The target is a 2Fe-2S ferredoxin-type domain-containing protein from Tetrapoda.

Target sequence: MHRRRWAPLIFAKISYSSADPVTVHFINRDGERLTTTAKEGESFLQVVVNQNLAIDGFGACEGTLACSTCHLIFEKDAFQKLDAISDEEMDMLDLAYGLTETSRLGCQVHIKKLMNGVTVQVPVEVSDVRRQLEVGKQSKQ

Starting minibinder sequence: SRKRRLKKLIKLYRIFKRKYKELQKDYKEFKKNNPGDKKEDKKFLRIFKILQDNIYETKLRILSQ

Co-folded model of the target and the binder:
Amino acid sequence: MHRRRWAPLIFAKISYSSADPVTVHFINRDGERLTTTAKEGESFLQVVVNQNLAIDGFGACEGTLACSTCHLIFEKDAFQKLDAISDEEMDMLDLAYGLTETSRLGCQVHIKKLMNGVTVQVPVEVSDVRRQLEVGKQSKQ
Amino acid sequence: SRKRRLKKLIKLYRIFKRKYKELQKDYKEFKKNNPGDKKEDKKFLRIFKILQDNIYETKLRILSQ
Repeated sequence: MHRRRWAPLIFAKISYSSADPVTVHFINRDGERLTTTAKEGESFLQVVVNQNLAIDGFGACEGTLACSTCHLIFEKDAFQKLDAISDEEMDMLDLAYGLTETSRLGCQVHIKKLMNGVTVQVPVEVSDVRRQLEVGKQSKQ
Repeated sequence: SRKRRLKKLIKLYRIFKRKYKELQKDYKEFKKNNPGDKKEDKKFLRIFKILQDNIYETKLRILSQ
């Protein structure tokens, strides 16, 4: 059984590369473009937290794959180059409202140099499991 | 299909219950080693709430299939 440890000081001390920072753009729910810098190896969730980006309710479970609130929509070119999705992420991602072909959970996707200038979209609607119990109200072909 | 949705719900229910047990163990160790750390305590309690809600809602969805 693999255990997840809470190590906030370790997050602050993890030796990320001192290489050139990676520029990332988040399109917030209201359409505002939030431009920031990230370090290679940070997850997209870590970027949001470390840069204190004003994205309401993002990453509520702190990357433990207990929610889908870190759902991000990637550009197709960037998406094709992401590391393979794990079964656990896929199961949790399937609960996300507004799922697209290029969706991932931001706590599971890590910054790479090739992502410099990448834009990711925060989904307009953030749902939890309780709201998804409304399945069938919008059921169309 | 209904069968596919039910299988997915059962899988998620089991995942949430497992994560809840794992978090309980981590919280016990955290409390033992970090008495008085209110910031991290609040994070644990928030995640417990999320998991409890997910467990309850997935169980209700399973029973309604």

Every structure and effect on binding described here is computed, not measured in an experiment.

## Design 1: K8I

Does K8I make this a better binder in the prediction? No, a worse one. K8, in the binder's first helix, forms a salt bridge with target D94. The variant cannot be placed reliably on the target, but losing that charge pair is a likely cause. The starting sequence remains the working design.

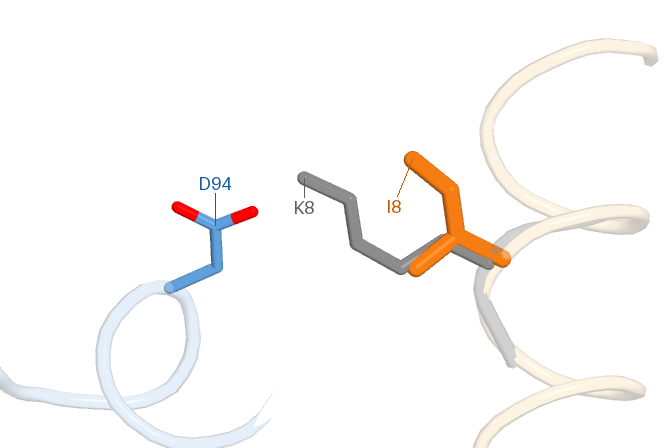
K8I laid onto the earlier design's pose, with the old side chain gray, the new one orange and target D94 blue. Throughout, dashed lines are the polar contacts of just the one model drawn; some don't hold up in repeat predictions, and the text doesn't count them.

## Design 2: K11R

Can the K11R variant out-bind the working design? Yes, it is predicted to. Binder K11 rests against target D91 and forms a salt bridge with it. Arginine keeps the bridge, while the binder shifts and its F16 loses contact with target A66. Arginine's broad charged group may pair better with the carboxylate. K11R is carried forward.

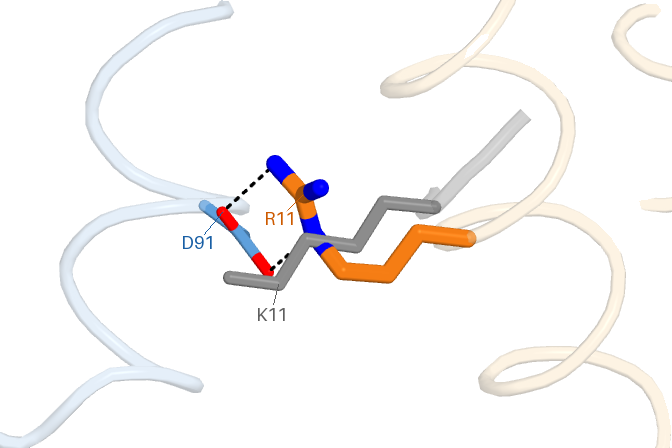
K11R beside target D91.

## Design 3: R5Y

Does R5Y improve or worsen predicted binding? Neither; it looks neutral. Binder R5 has no steady partner, whereas tyrosine hydrogen-bonds to the backbone of target L133 and touches G136. The binder shifts, adding contacts with target W6 and a salt bridge from its D53 to target R130. Extra contacts need not bring a gain, and the change is dropped.

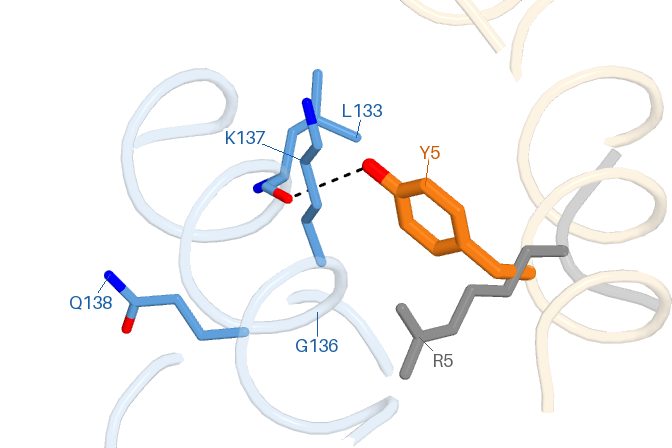
R5Y with target L133, G136, K137 and Q138.

## Design 4: L12R

Is L12R expected to make a better binder? No, a worse one. L12, in the binder's first helix, lies against target D91 and L95. The variant has no dependable pose to inspect. Although an acid is nearby, the position probably needs a nonpolar side chain.

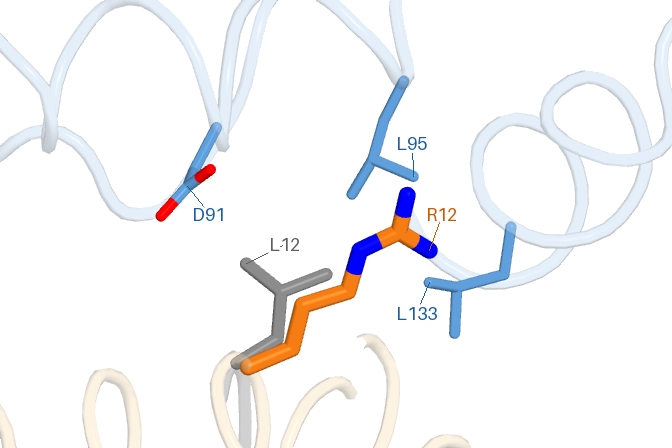
L12R laid onto the earlier design's pose, with target D91, L95 and L133.

## Design 5: F16W+E57Y

Can F16W+E57Y out-bind the working design? Yes, in the prediction it can. In the binder's first helix, F16 touches target M92, and the larger tryptophan reaches L95 as well. In the second helix, E57 lies against target R130, and tyrosine adds L133 and E134. Binder L23 also meets target W6. Broader aromatic packing plausibly helps, though neither change can be credited alone. Both are kept.

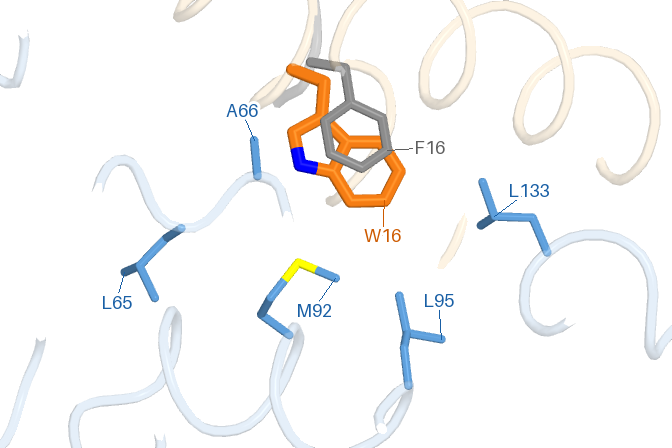
F16W among target L65, A66, M92, L95 and L133.

## Design 6: S64D

Does S64D help or hurt modelled binding? Neither, it appears. S64, near the end of the binder's second helix, makes a backbone hydrogen bond to target K140, while aspartate holds no lasting contact. Target W6 gains binder E40 as a neighbor and loses binder L23. The terminal hydrogen bond seems dispensable, and the working design keeps serine.

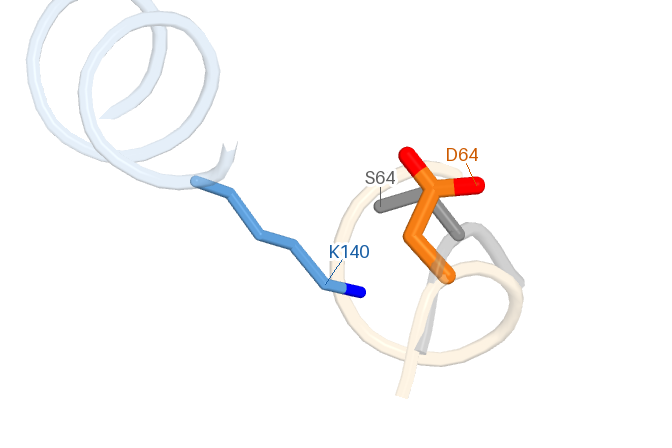
S64D near target K140.

## Design 7: W16V+T58I

Does W16V+T58I make a better binder? No, the prediction is a far worse one. Binder W16 sits against target M92 and L95, while binder T58 only grazes target L133. The variant finds no reliable placement. Shrinking tryptophan to valine could leave a gap, but the effects of the two changes cannot be separated.

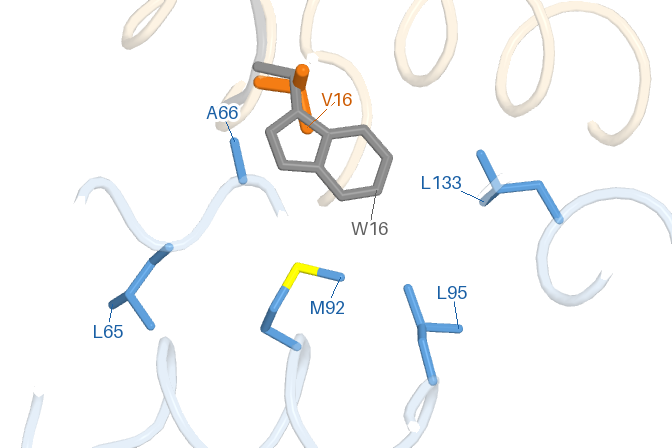
W16V laid onto the earlier design's pose, with target L65, A66, M92, L95 and L133.

## Design 8: R46V

Can the R46V variant beat the working design's predicted binding? No, it falls short. R46, in the binder's second helix, hydrogen-bonds to the backbone of target A60 and forms a salt bridge with target E62. Valine's side chain can do neither and merely brushes A60, which probably explains the loss. Binder K43 also parts from target E62.

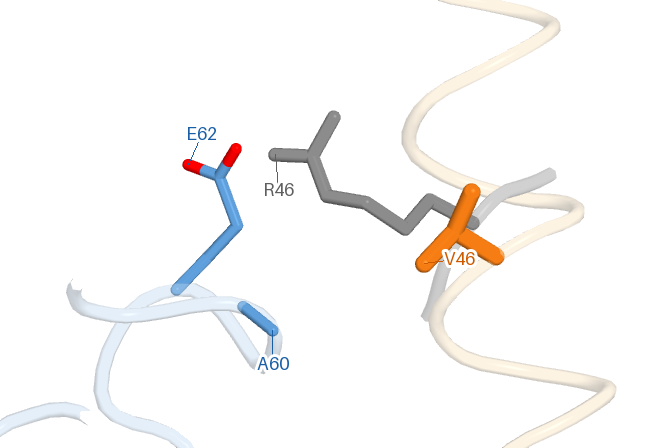
R46V with target A60 and E62.

## Design 9: R46D

Does R46D improve or worsen computed binding? It worsens it greatly. Aspartate keeps neither of the arginine's links to target A60 and E62. Binder I47 also leaves E62, although binder L12 gains contact with target D91 and L95. Repulsion between the new acid and E62 may be why this costs more than valine.

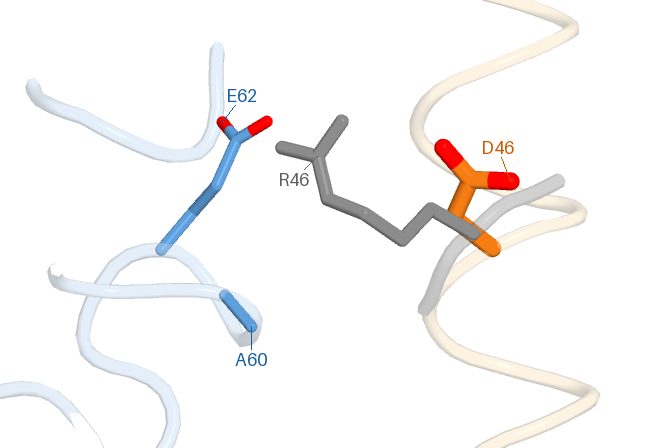
R46D with target A60 and E62.

## Design 10: R61Y

Does R61Y make a better binder? Yes, it is predicted to. R61, late in the binder's second helix, touches target L133 and hydrogen-bonds to its backbone. Tyrosine gives up that bond and lies against target L133 and K137. Binder L9, L12 and I15 gain contacts with target L95, D91 and E88, respectively, so the benefit may come from better packing across both helices. R61Y joins the working design.

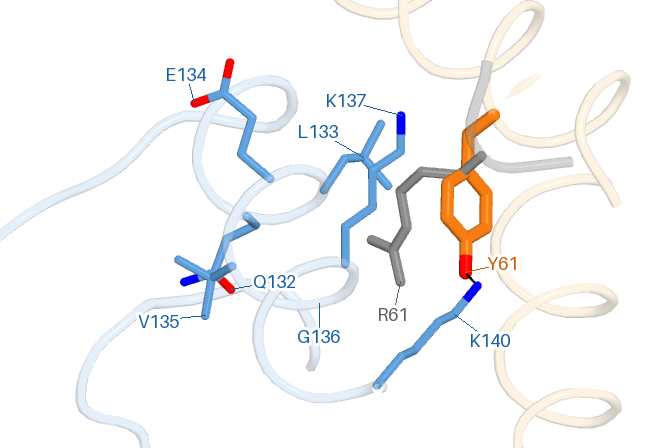
R61Y beside target residues including L133, K137 and K140.

## Design 11: R4Y

Can the R4Y variant out-bind the working design? No, the prediction is a tie. Position 4 lies near the start of the binder's first helix, where neither arginine nor tyrosine engages the target consistently. That fits the neutral result, and arginine stays.

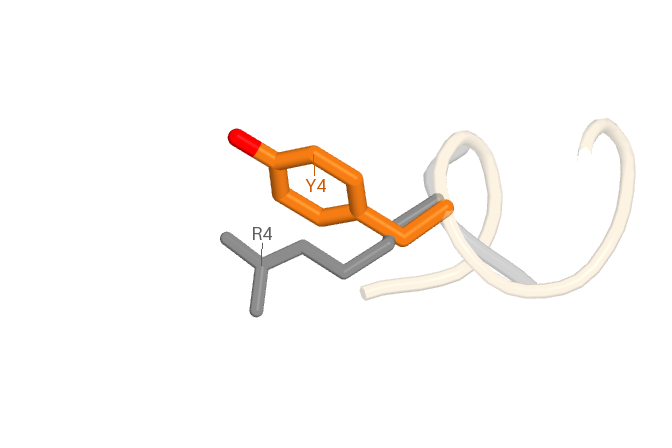
R4Y, with no target residue close enough to be drawn.

## Design 12: I15M

Does I15M strengthen or weaken predicted binding? It strengthens it. Binder I15 touches target E88, and methionine reaches target L65 too, probably because its side chain is longer and more flexible. The salt bridge to E88 passes from binder K19 to R18, and binder F44 leaves target W6. I15M is carried forward.

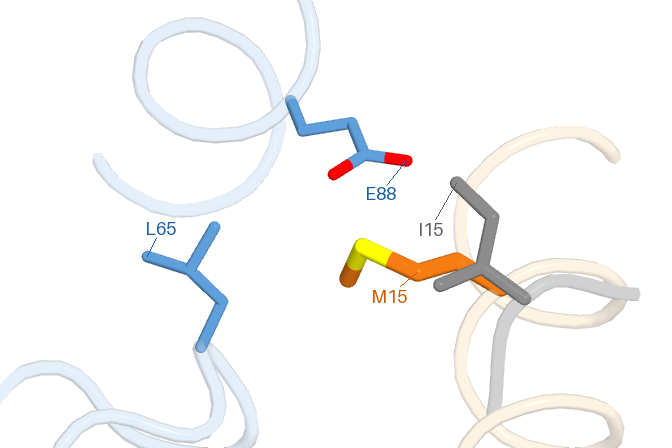
I15M with target L65 and E88.

## Design 13: L12N

Does L12N make a better binder in the model? No, a much worse one. Binder L12 now nestles against target D91, M92 and L95. Asparagine touches D91 and hydrogen-bonds to its backbone, but loses both nonpolar partners. Binder W16 gains target L95, while binder K8 loses its packing against D91. As with L12R, a polar group seems a poor substitute for leucine's hydrophobic contact.

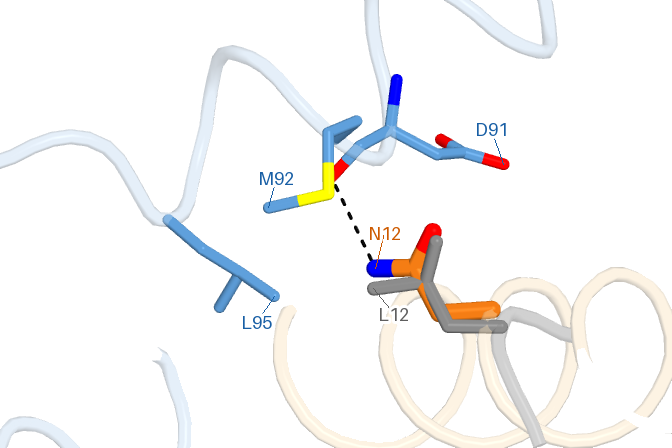
L12N with target D91, M92 and L95.

## Design 14: Y20Q

Is the Y20Q variant expected to out-bind the working design? No, it ties. Neither side chain at binder position 20, in the first helix, has a stable target contact. The binder shifts and brings its F44 and I47 against target W6, with no evident benefit. Tyrosine stays.

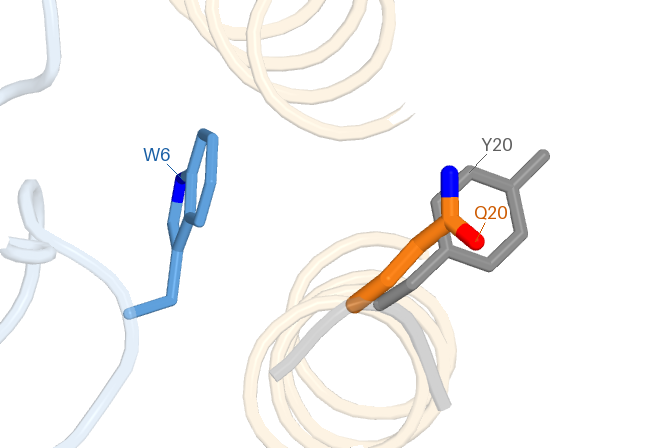
Y20Q near target W6.

## Design 15: N54W

Does N54W improve or worsen predicted binding? It worsens it sharply. N54, in the binder's second helix, hydrogen-bonds to the backbone of target A66 and touches target V129. Tryptophan still bonds to A66 but packs there instead of against V129. The binder moves, pulling its W16 off V129 and its I50 off target A60. The large ring probably does not fit without disturbing its neighbors.

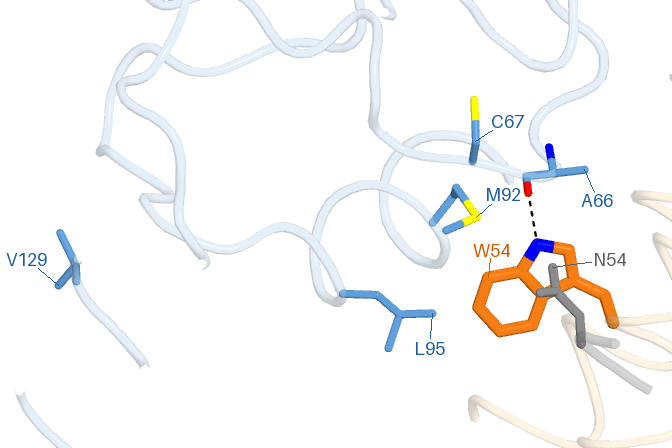
N54W among target A66, C67, M92, L95 and V129.

## Design 16: K8R

Does K8R make a better binder? No, it is predicted to be no different. Although the pose shifts, arginine, like lysine, lies against target D91 and D94 and forms a salt bridge with D94. Together with K8I, this suggests that the positive charge is what matters. Lysine stays.

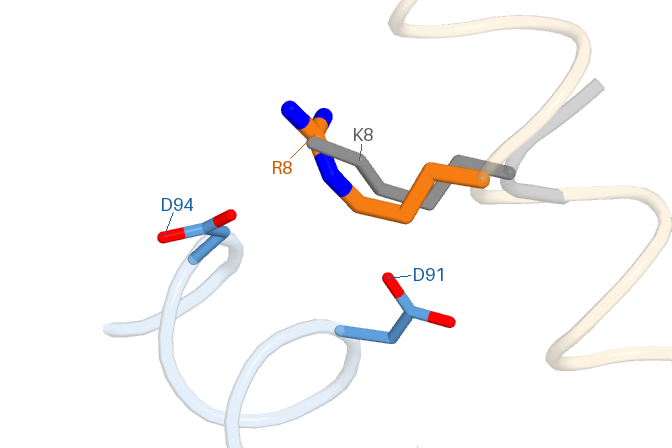
K8R with target D91 and D94.

## Design 17: W16F+Y57E

Can W16F+Y57E out-bind the working design? No, it falls far short in the prediction. Binder W16 now hydrogen-bonds to the backbone of target L65 and touches A66, M92 and V129; phenylalanine keeps only M92. At binder position 57, glutamate still touches target R130 but loses tyrosine's hydrogen bond to it. Binder K8, L12 and M15 also lose packing, though K19 and D26 gain some. This reversal supports the aromatic pair without showing which member matters more.

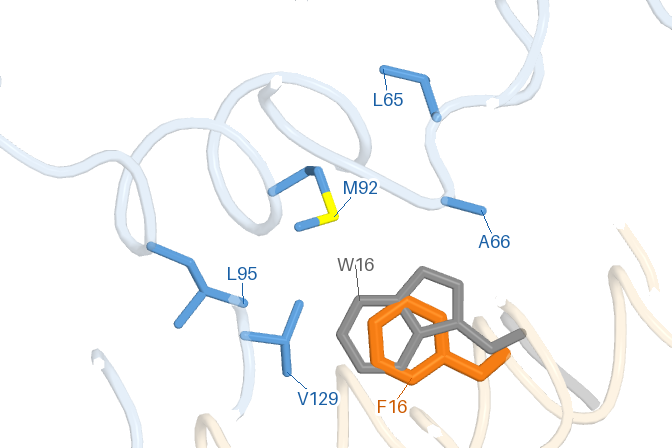
W16F among target L65, A66, M92, L95 and V129.

## Design 18: R11Y

Does R11Y help or hurt computed binding? It hurts it badly. Binder R11 forms a salt bridge with target D91, which uncharged tyrosine cannot replace. The variant's placement is uncertain, so the missing charge is a likely explanation only.

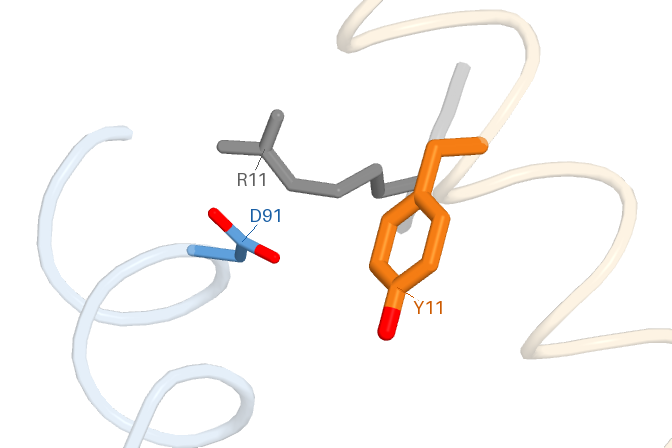
R11Y beside target D91.

## Design 19: Y61F

Does Y61F make a better binder? No, predicted binding is about the same. Binder Y61 rests on target L133, and phenylalanine touches both L133 and K137. The ring appears sufficient without its hydroxyl group. The working design keeps tyrosine.

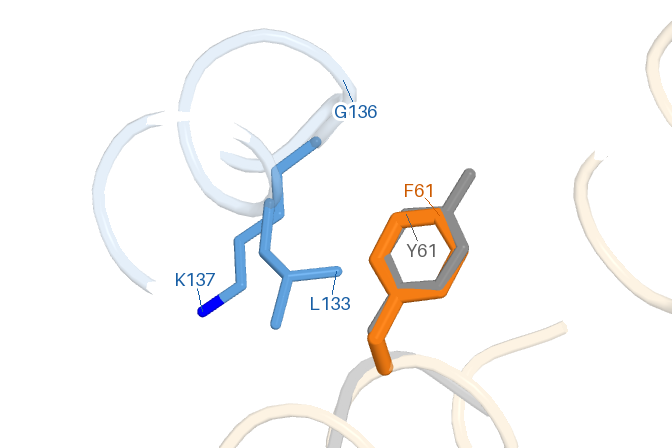
Y61F with target L133, G136 and K137.

## The final design

The best design carries K11R+I15M+F16W+E57Y+R61Y. It is predicted to bind far better than the start, and its interface is modelled with confidence.

Final sequence: SRKRRLKKLIRLYRMWKRKYKELQKDYKEFKKNNPGDKKEDKKFLRIFKILQDNIYYTKLYILSQ

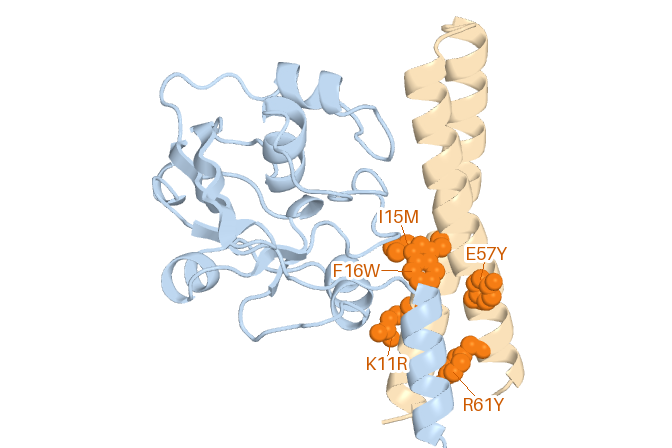
The whole final complex, with the target pale blue, the binder pale orange and the side chains that differ from the start as orange spheres.

## What this target wants from a binder

The predictions favor positive charges facing the target's acids: lysine or arginine at binder position 8 for target D94, preferably arginine at 11 for target D91, and arginine at 46 for target E62 and the A60 backbone. Binder R18 also pairs with target E88, though no design tests it.

Between these charges, they favor hydrophobic packing, with binder L12 against target M92 and L95, and binder M15 reaching target L65. Binder W16 and Y57 are favored as a pair, the first near target A66, M92 and V129, the second at target R130. Binder position 54 suits a compact asparagine bonded to the A66 backbone, and position 61 suits tyrosine or phenylalanine against target L133.

The changes tried at binder positions 4, 5, 20 and 64 make little predicted difference. The predictions argue against removing the positive charge at 8, 11 or 46, especially for an acid at 46, and against a polar or charged side chain at 12 or a bulky ring at 54.